# A helical minibinder against a barstar domain protein

An acidic surface mixed with small hydrophobic side chains poses an awkward chemical problem. A binder has to cover the nonpolar parts, yet each carboxylate it approaches must either keep its water or find a new partner. Here that surface belongs to a barstar (barnase inhibitor) domain-containing protein from Intrasporangiaceae, and the 68-residue minibinder meets it with its second and third helices.

Target sequence: MIRVLGPEVSIADVVREAQRHGGEVSVVPAGSTKAESIDLFAEVLDFPDWFGRNLDALADCLHDYAEEPHEDGLTRHLVWDGVAQLRREHPDGYEDITSVLEEVTADHDTFVVTVLDR

Starting binder: SSLADELLARFQNLINSYPYAPYFAKYLFKKFKEKLAAAKSDEEKERIFEDFKSWLLKVAAKYERMRQ

Backbone model:
Amino acid sequence: MIRVLGPEVSIADVVREAQRHGGEVSVVPAGSTKAESIDLFAEVLDFPDWFGRNLDALADCLHDYAEEPHEDGLTRHLVWDGVAQLRREHPDGYEDITSVLEEVTADHDTFVVTVLDR
Amino acid sequence: SSLADELLARFQNLINSYPYAPYFAKYLFKKFKEKLAAAKSDEEKERIFEDFKSWLLKVAAKYERMRQ
Repeated sequence: MIRVLGPEVSIADVVREAQRHGGEVSVVPAGSTKAESIDLFAEVLDFPDWFGRNLDALADCLHDYAEEPHEDGLTRHLVWDGVAQLRREHPDGYEDITSVLEEVTADHDTFVVTVLDR
Repeated sequence: SSLADELLARFQNLINSYPYAPYFAKYLFKKFKEKLAAAKSDEEKERIFEDFKSWLLKVAAKYERMRQ
């Protein structure tokens, strides 16, 4: 399940809330295109050099990210920030990536996603 | 101090110099520390630093372009 928040919500407040529960937080900005957005995930989350820059590879690497060892009961929280331009100009690319994020959250109950629509 | 300690301090300083880097670079800094600890030579440590710096700068530039 993905939480989508509007432009009035502070990234600092979202990060602080997640960190207050002891969770690990990663913030990834959206790109102007689907391809740039996939690259930004790889760069912020340190995907391997062989990363194929496609949705299947993104899903695989996000599953690995969600599975990384962390303390019991703590969440790994991904904030996908700044999606408004991508959603507006490339709605199919936005939907493709959100579908991958939803898949990973469904498979990992300690992996949480917040989308900032700004 | 060691080269690894120096590079960690330099990377933290880079993070602190960009408004949004404290938010997006937290995980990246963790991975940087892990890769520095596993590195076998000073040349490898410097290569790791340059890679991570490049990624940090690219993401920071994206946030600058997102300003309204």

All structures here are computed, and every verdict on binding is a prediction drawn from a modelled interface, with nothing measured. Each mutant is made from the best design so far, called the template, and is compared with it.

## Helix 2 at the target's strand

For p.Phe24Val, the predicted call is far worse. Binder Phe24, in helix 2, rests against Val27 on a target strand, and with valine in its place the binder has no reliable modelled position. Valine is shorter and less comfortable in a helix, but without a dependable structure the cause stays open.

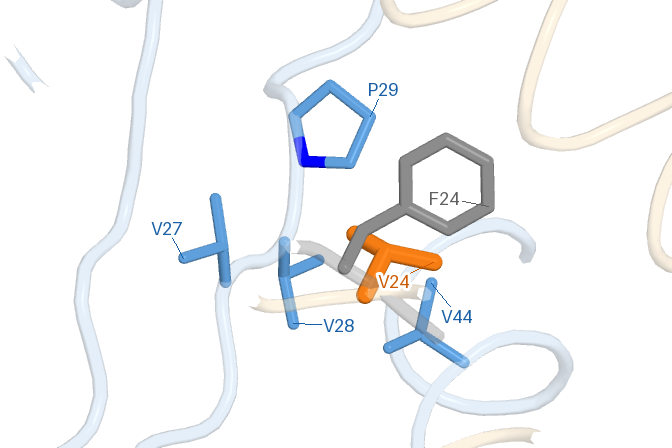
The p.Phe24Val mutant overlaid on the template's pose, with the old side chain gray, the new one orange, and target Val27, Pro29 and Val44 blue. Each close-up shows one of several predicted models, with close polar atoms joined by dashes; the text goes by what most predictions agree on, which may be fewer bonds.

When you put p.Phe24Met into the binder, predicted affinity falls steeply. Again the complex cannot be modelled with confidence. Methionine is long, nonpolar and at home in helices, so hydrophobicity alone seems insufficient beside target Val27, and the ring's shape may matter.

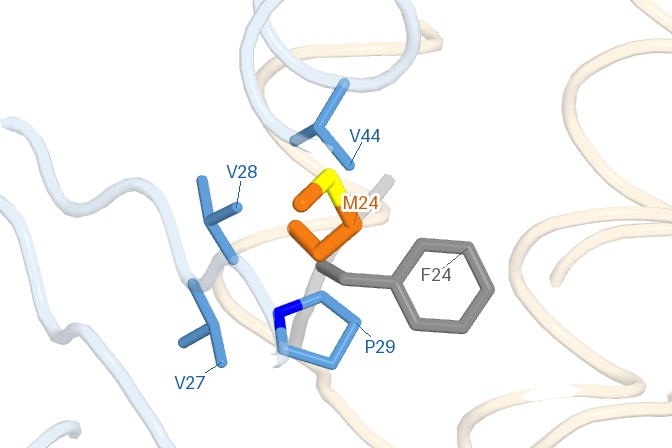
The p.Phe24Met mutant overlaid on the template's pose, near target Val27, Pro29 and Val44.

## Helix 3 beside target Pro29 and Leu40

As a result of p.Lys62Val, a great deal of predicted affinity is gained. Binder Lys62 lies along target Pro29, Gly31 and Leu40 and hydrogen-bonds to Ser32. Valine keeps only Pro29 and Leu40. I infer that covering these nonpolar residues without partly burying a charge is worth more than the hydrogen bond. This mutant becomes the template.

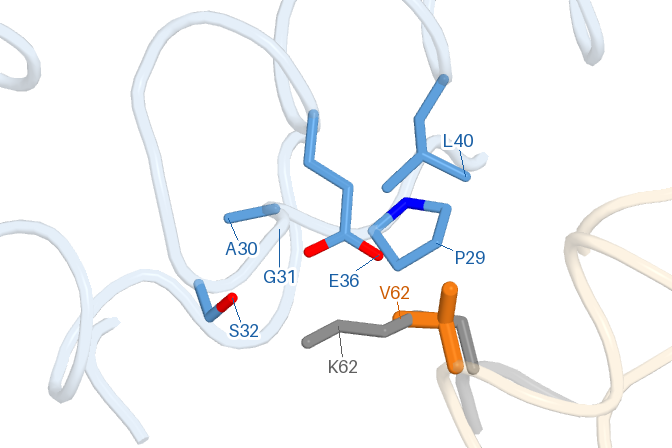
The p.Lys62Val substitution with target Pro29, Gly31, Ser32 and Leu40.

## Along helix 2

With p.Tyr23Leu, predicted affinity is greatly diminished versus the template. Binder Tyr23 spans Ile11, Ala12 and Val15 on a target helix and Val27 on the strand, whereas leucine reaches only Ile11. Binder Leu28 also loses its contact with target Val44. The patch appears to need a broad side chain to cover it.

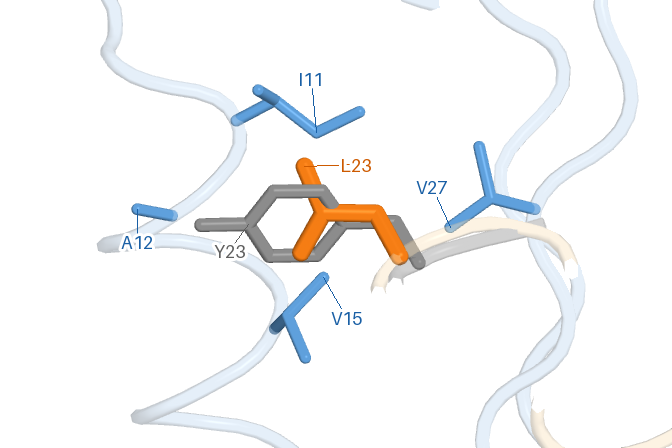
The p.Tyr23Leu substitution with target Ile11, Ala12, Val15 and Val27.

The computed call on p.Phe24Trp is far worse. Enlarging the ring next to target Val27 leaves no trustworthy arrangement of the complex. Aromatic character is evidently not enough either, which suggests a space closely fitted to phenylalanine.

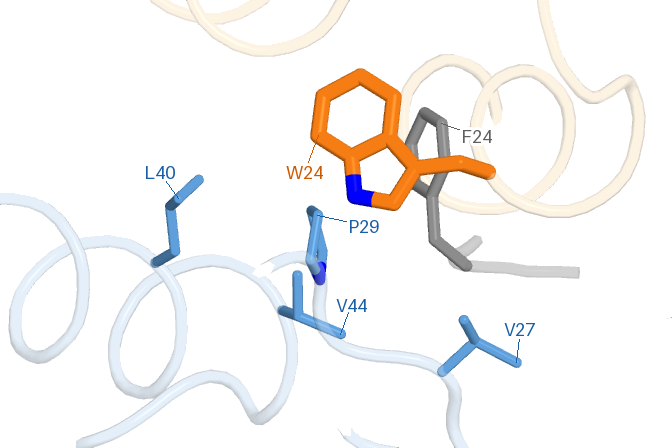
The p.Phe24Trp substitution with target Val27, Pro29, Leu40 and Val44.

Put p.Phe32Leu into the binder and predicted affinity rises. Neither side chain at this helix 2 position touches the target consistently, so the contacts do not explain the gain. Leucine may let the binder's own helices settle better, though that is a guess. Leu32 joins Val62 in the template.

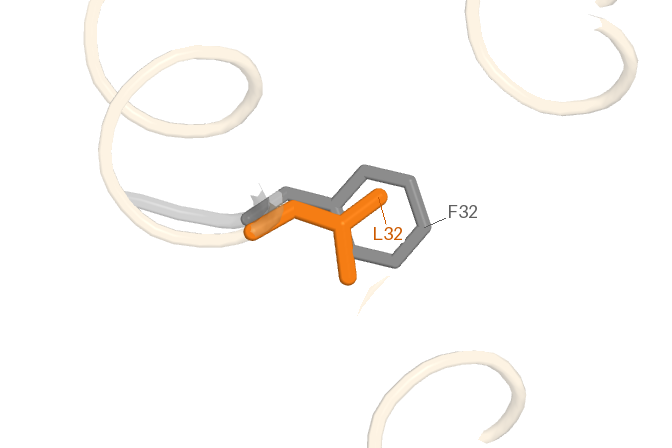
The p.Phe32Leu substitution, with no target residue near enough to draw.

Following p.Lys31Tyr, much of the predicted affinity is lost. Binder Lys31 lies against Asp46 in a target loop, while the mutant cannot be placed with any certainty. A bulky neutral ring probably suits this acidic neighbourhood less well than a flexible, positively charged chain.

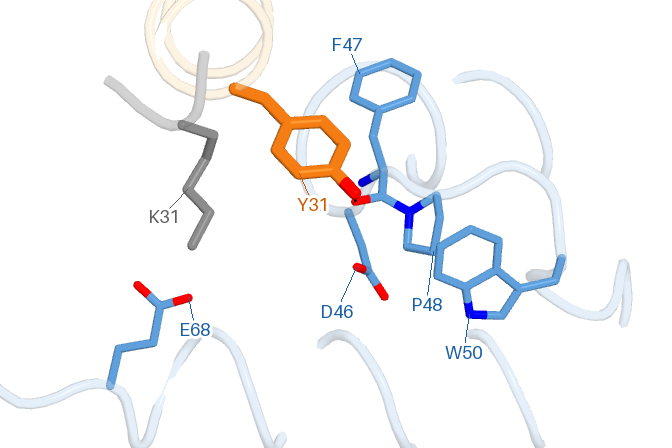
The p.Lys31Tyr substitution with target Asp46, Phe47, Pro48 and Glu68.

The p.Tyr27Ser mutant stands far below the template in predicted affinity. Binder Tyr27 fits against target Leu45, Tyr65 and Glu68 and hydrogen-bonds to that glutamate. With serine, no convincing binding mode emerges. It keeps a hydroxyl, but presumably lacks both the reach and the packing surface that the ring supplies.

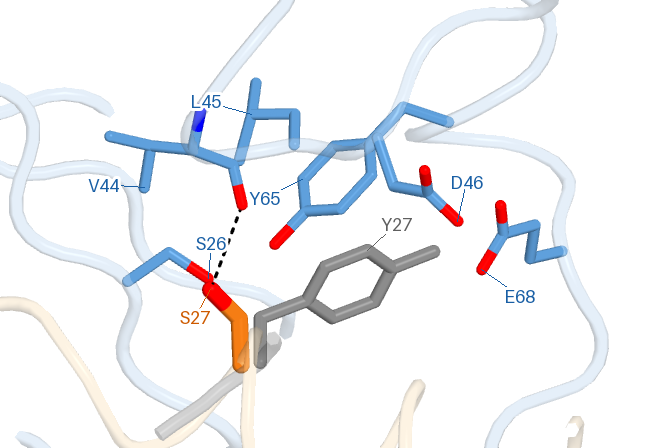
The p.Tyr27Ser substitution with target Leu45, Tyr65 and Glu68.

## The nonpolar patch around target Val44

For p.Val59Pro, the prediction is far worse. Binder Val59, in helix 3, sits against target Pro29 and Val44, and the proline mutant gives no reliable complex. Proline lacks the backbone amide hydrogen that a helix needs, so it probably distorts the segment carrying the neighbouring contacts too.

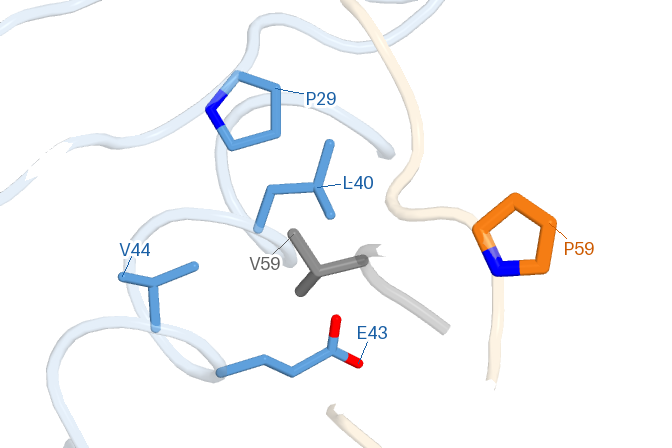
The p.Val59Pro mutant overlaid on the template's pose, near target Pro29, Leu40, Glu43 and Val44.

When p.Phe24Ile goes into the binder, modelled affinity drops sharply. In this template Phe24 only grazes target Val27 and Val44. Isoleucine does pack against Val27, and binder Trp55 gains a contact with target Asp46, so the contacts fail to account for the loss. Taken with the valine, methionine and tryptophan results, this suggests that Phe24 has a shape-specific role, perhaps in bracing the binder's helices.

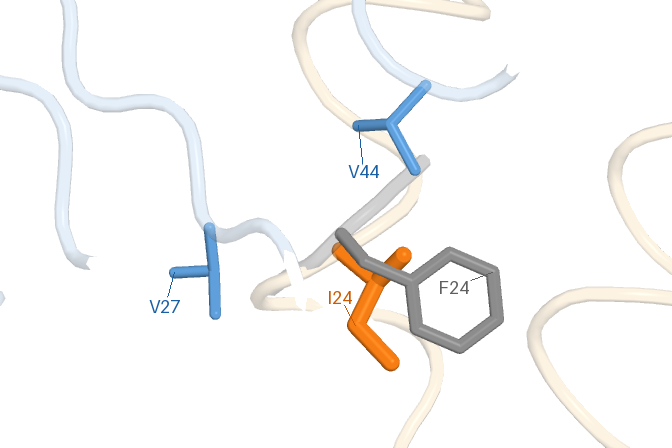
The p.Phe24Ile substitution with target Val27 and Val44.

## The target-facing side of helix 3

With p.Met66His, predicted affinity is neither appreciably gained nor lost. Binder Met66, near the end of helix 3, touches Gly82 in a target loop. Histidine keeps that contact and adds a hydrogen bond to the backbone of target Ala30, which may do little more than replace bonds to water. The template keeps methionine.

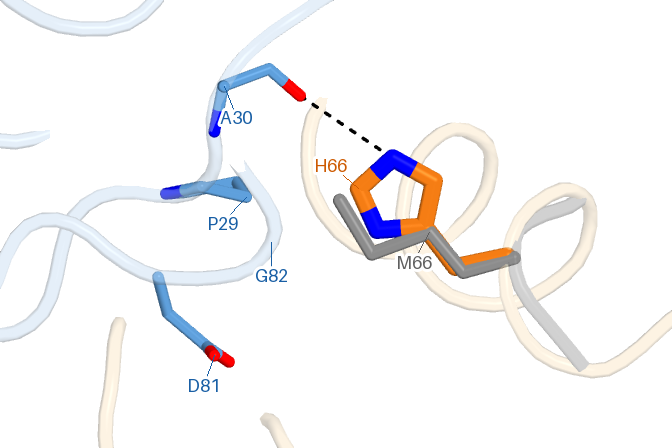
The p.Met66His substitution with target Ala30, Asp81 and Gly82.

For p.Val62Ala, expected affinity is diminished relative to the template. Binder Val62 covers target Pro29 and Leu40, but alanine retains only Leu40. Binder Val59 picks up a contact with that leucine, apparently too little to compensate. Valine's extra methyl groups seem to provide useful packing.

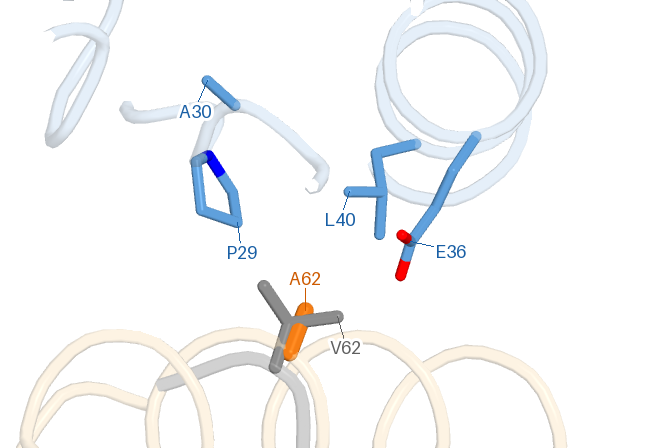
The p.Val62Ala substitution with target Pro29 and Leu40.

The predicted call on p.Trp55Lys is better. Binder Trp55 simply leans on target Glu43. Lysine preserves that contact and forms salt bridges with target Glu43 and Asp46. Meanwhile binder Asp51 comes close to the like-charged Asp46, and binder Lys31 stops packing against it. The new charge pairing seems to outweigh those costs, and Lys55 is carried forward.

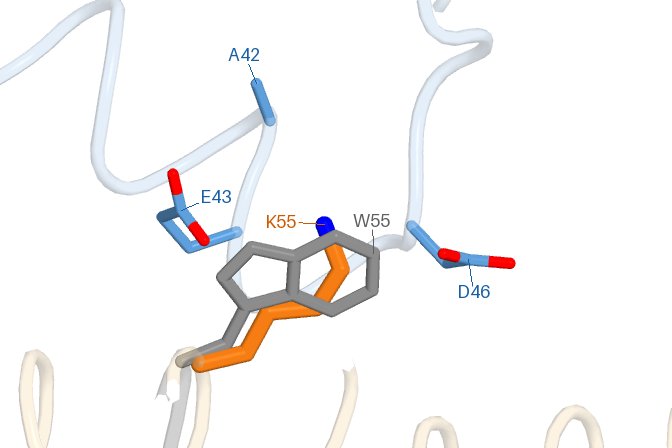
The p.Trp55Lys substitution with target Ala42, Glu43 and Asp46.

When you introduce p.Tyr63Trp, predicted affinity falls. Binder Tyr63 lies against target Pro29 and Asp81 and hydrogen-bonds to the aspartate. Tryptophan keeps the packing and extends it to target Val27, and binder Lys58 gains a salt bridge to target Asp39, but the hydrogen bond disappears. That bond, or the fit of the smaller ring, is probably worth more than the additions.

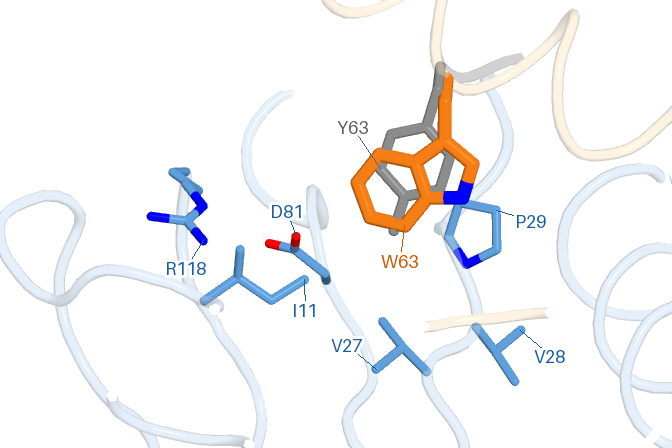
The p.Tyr63Trp substitution with target Val27, Pro29 and Asp81.

As a result of p.Val62Asp, predicted affinity suffers a large loss. The model no longer settles on a credible complex. Aspartate would put a charge where valine covers target Pro29 and Leu40, with target Glu36 nearby, so desolvation and repulsion are both plausible. This fits valine's advantage over charged lysine and undersized alanine.

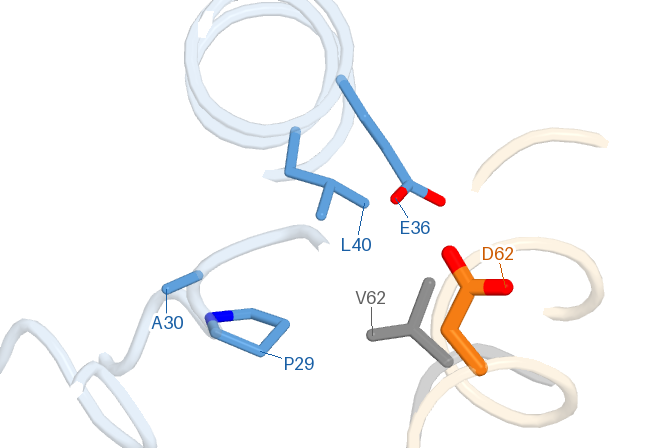
The p.Val62Asp mutant overlaid on the template's pose, near target Pro29, Glu36 and Leu40.

## The loop before helix 2

With p.Tyr20Glu, the template's predicted affinity is roughly retained. Binder Tyr20 only brushes target Ile11 and Arg118, and glutamate makes no lasting contact, even with the arginine. The position appears peripheral, and the template keeps tyrosine.

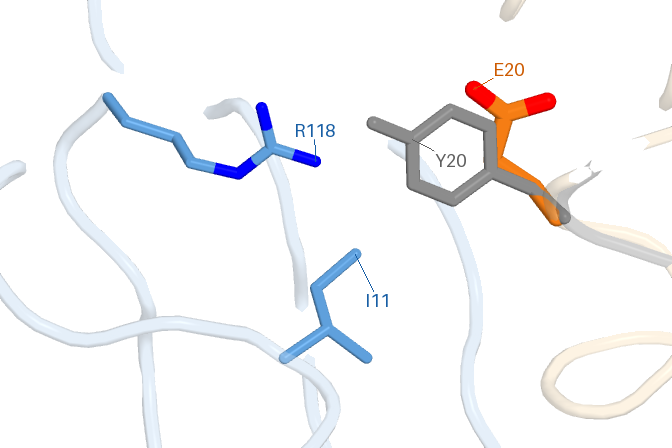
The p.Tyr20Glu substitution with target Ile11 and Arg118.

## The whole interface

The best design in the series is p.Phe32Leu/p.Trp55Lys/p.Lys62Val, which has a confidently modelled interface and is predicted to bind far better than the starting binder.

Its sequence: SSLADELLARFQNLINSYPYAPYFAKYLFKKLKEKLAAAKSDEEKERIFEDFKSKLLKVAAVYERMRQ

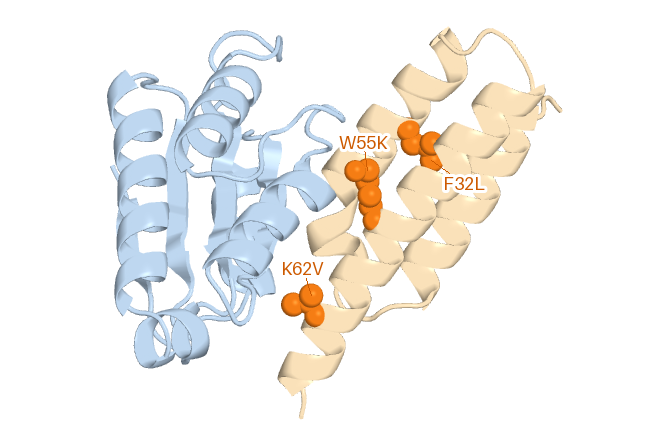
The final complex, with the target pale blue, the binder pale orange, and the side chains that differ from the start as orange spheres.

On binder helix 2, the predictions favor aromatic rings. Tyr23 covers the target's Ile11, Ala12, Val15 and Val27, while Tyr27 combines packing with a hydrogen bond to target Glu68. Binder Phe24 outperforms every replacement tried despite its slight contact, so a light touch does not mean a position is free to change. Away from the interface, leucine is preferred to phenylalanine at binder position 32.

On helix 3, they favor compact nonpolar side chains, Val59 and Val62, over target Pro29, Leu40 and Val44, together with a tyrosine at 63 that can hydrogen-bond to target Asp81. Facing the target's Glu43 and Asp46, lysine is preferred to tryptophan at 55. Binder Lys30, Lys35, Lys58 and Arg65 also pair with target carboxylates in the model, although no mutant tests them.

The predictions argue against shrinking binder Tyr23 or Tyr27, enlarging Tyr63, exchanging Lys31 for tyrosine, putting proline at 59, or giving position 62 a charge or too small a side chain. Binder positions 20 and 66 tolerate the substitutions tried. Overall, they favor closely fitted packing over the target's nonpolar patches and flexible positive side chains beside its carboxylates.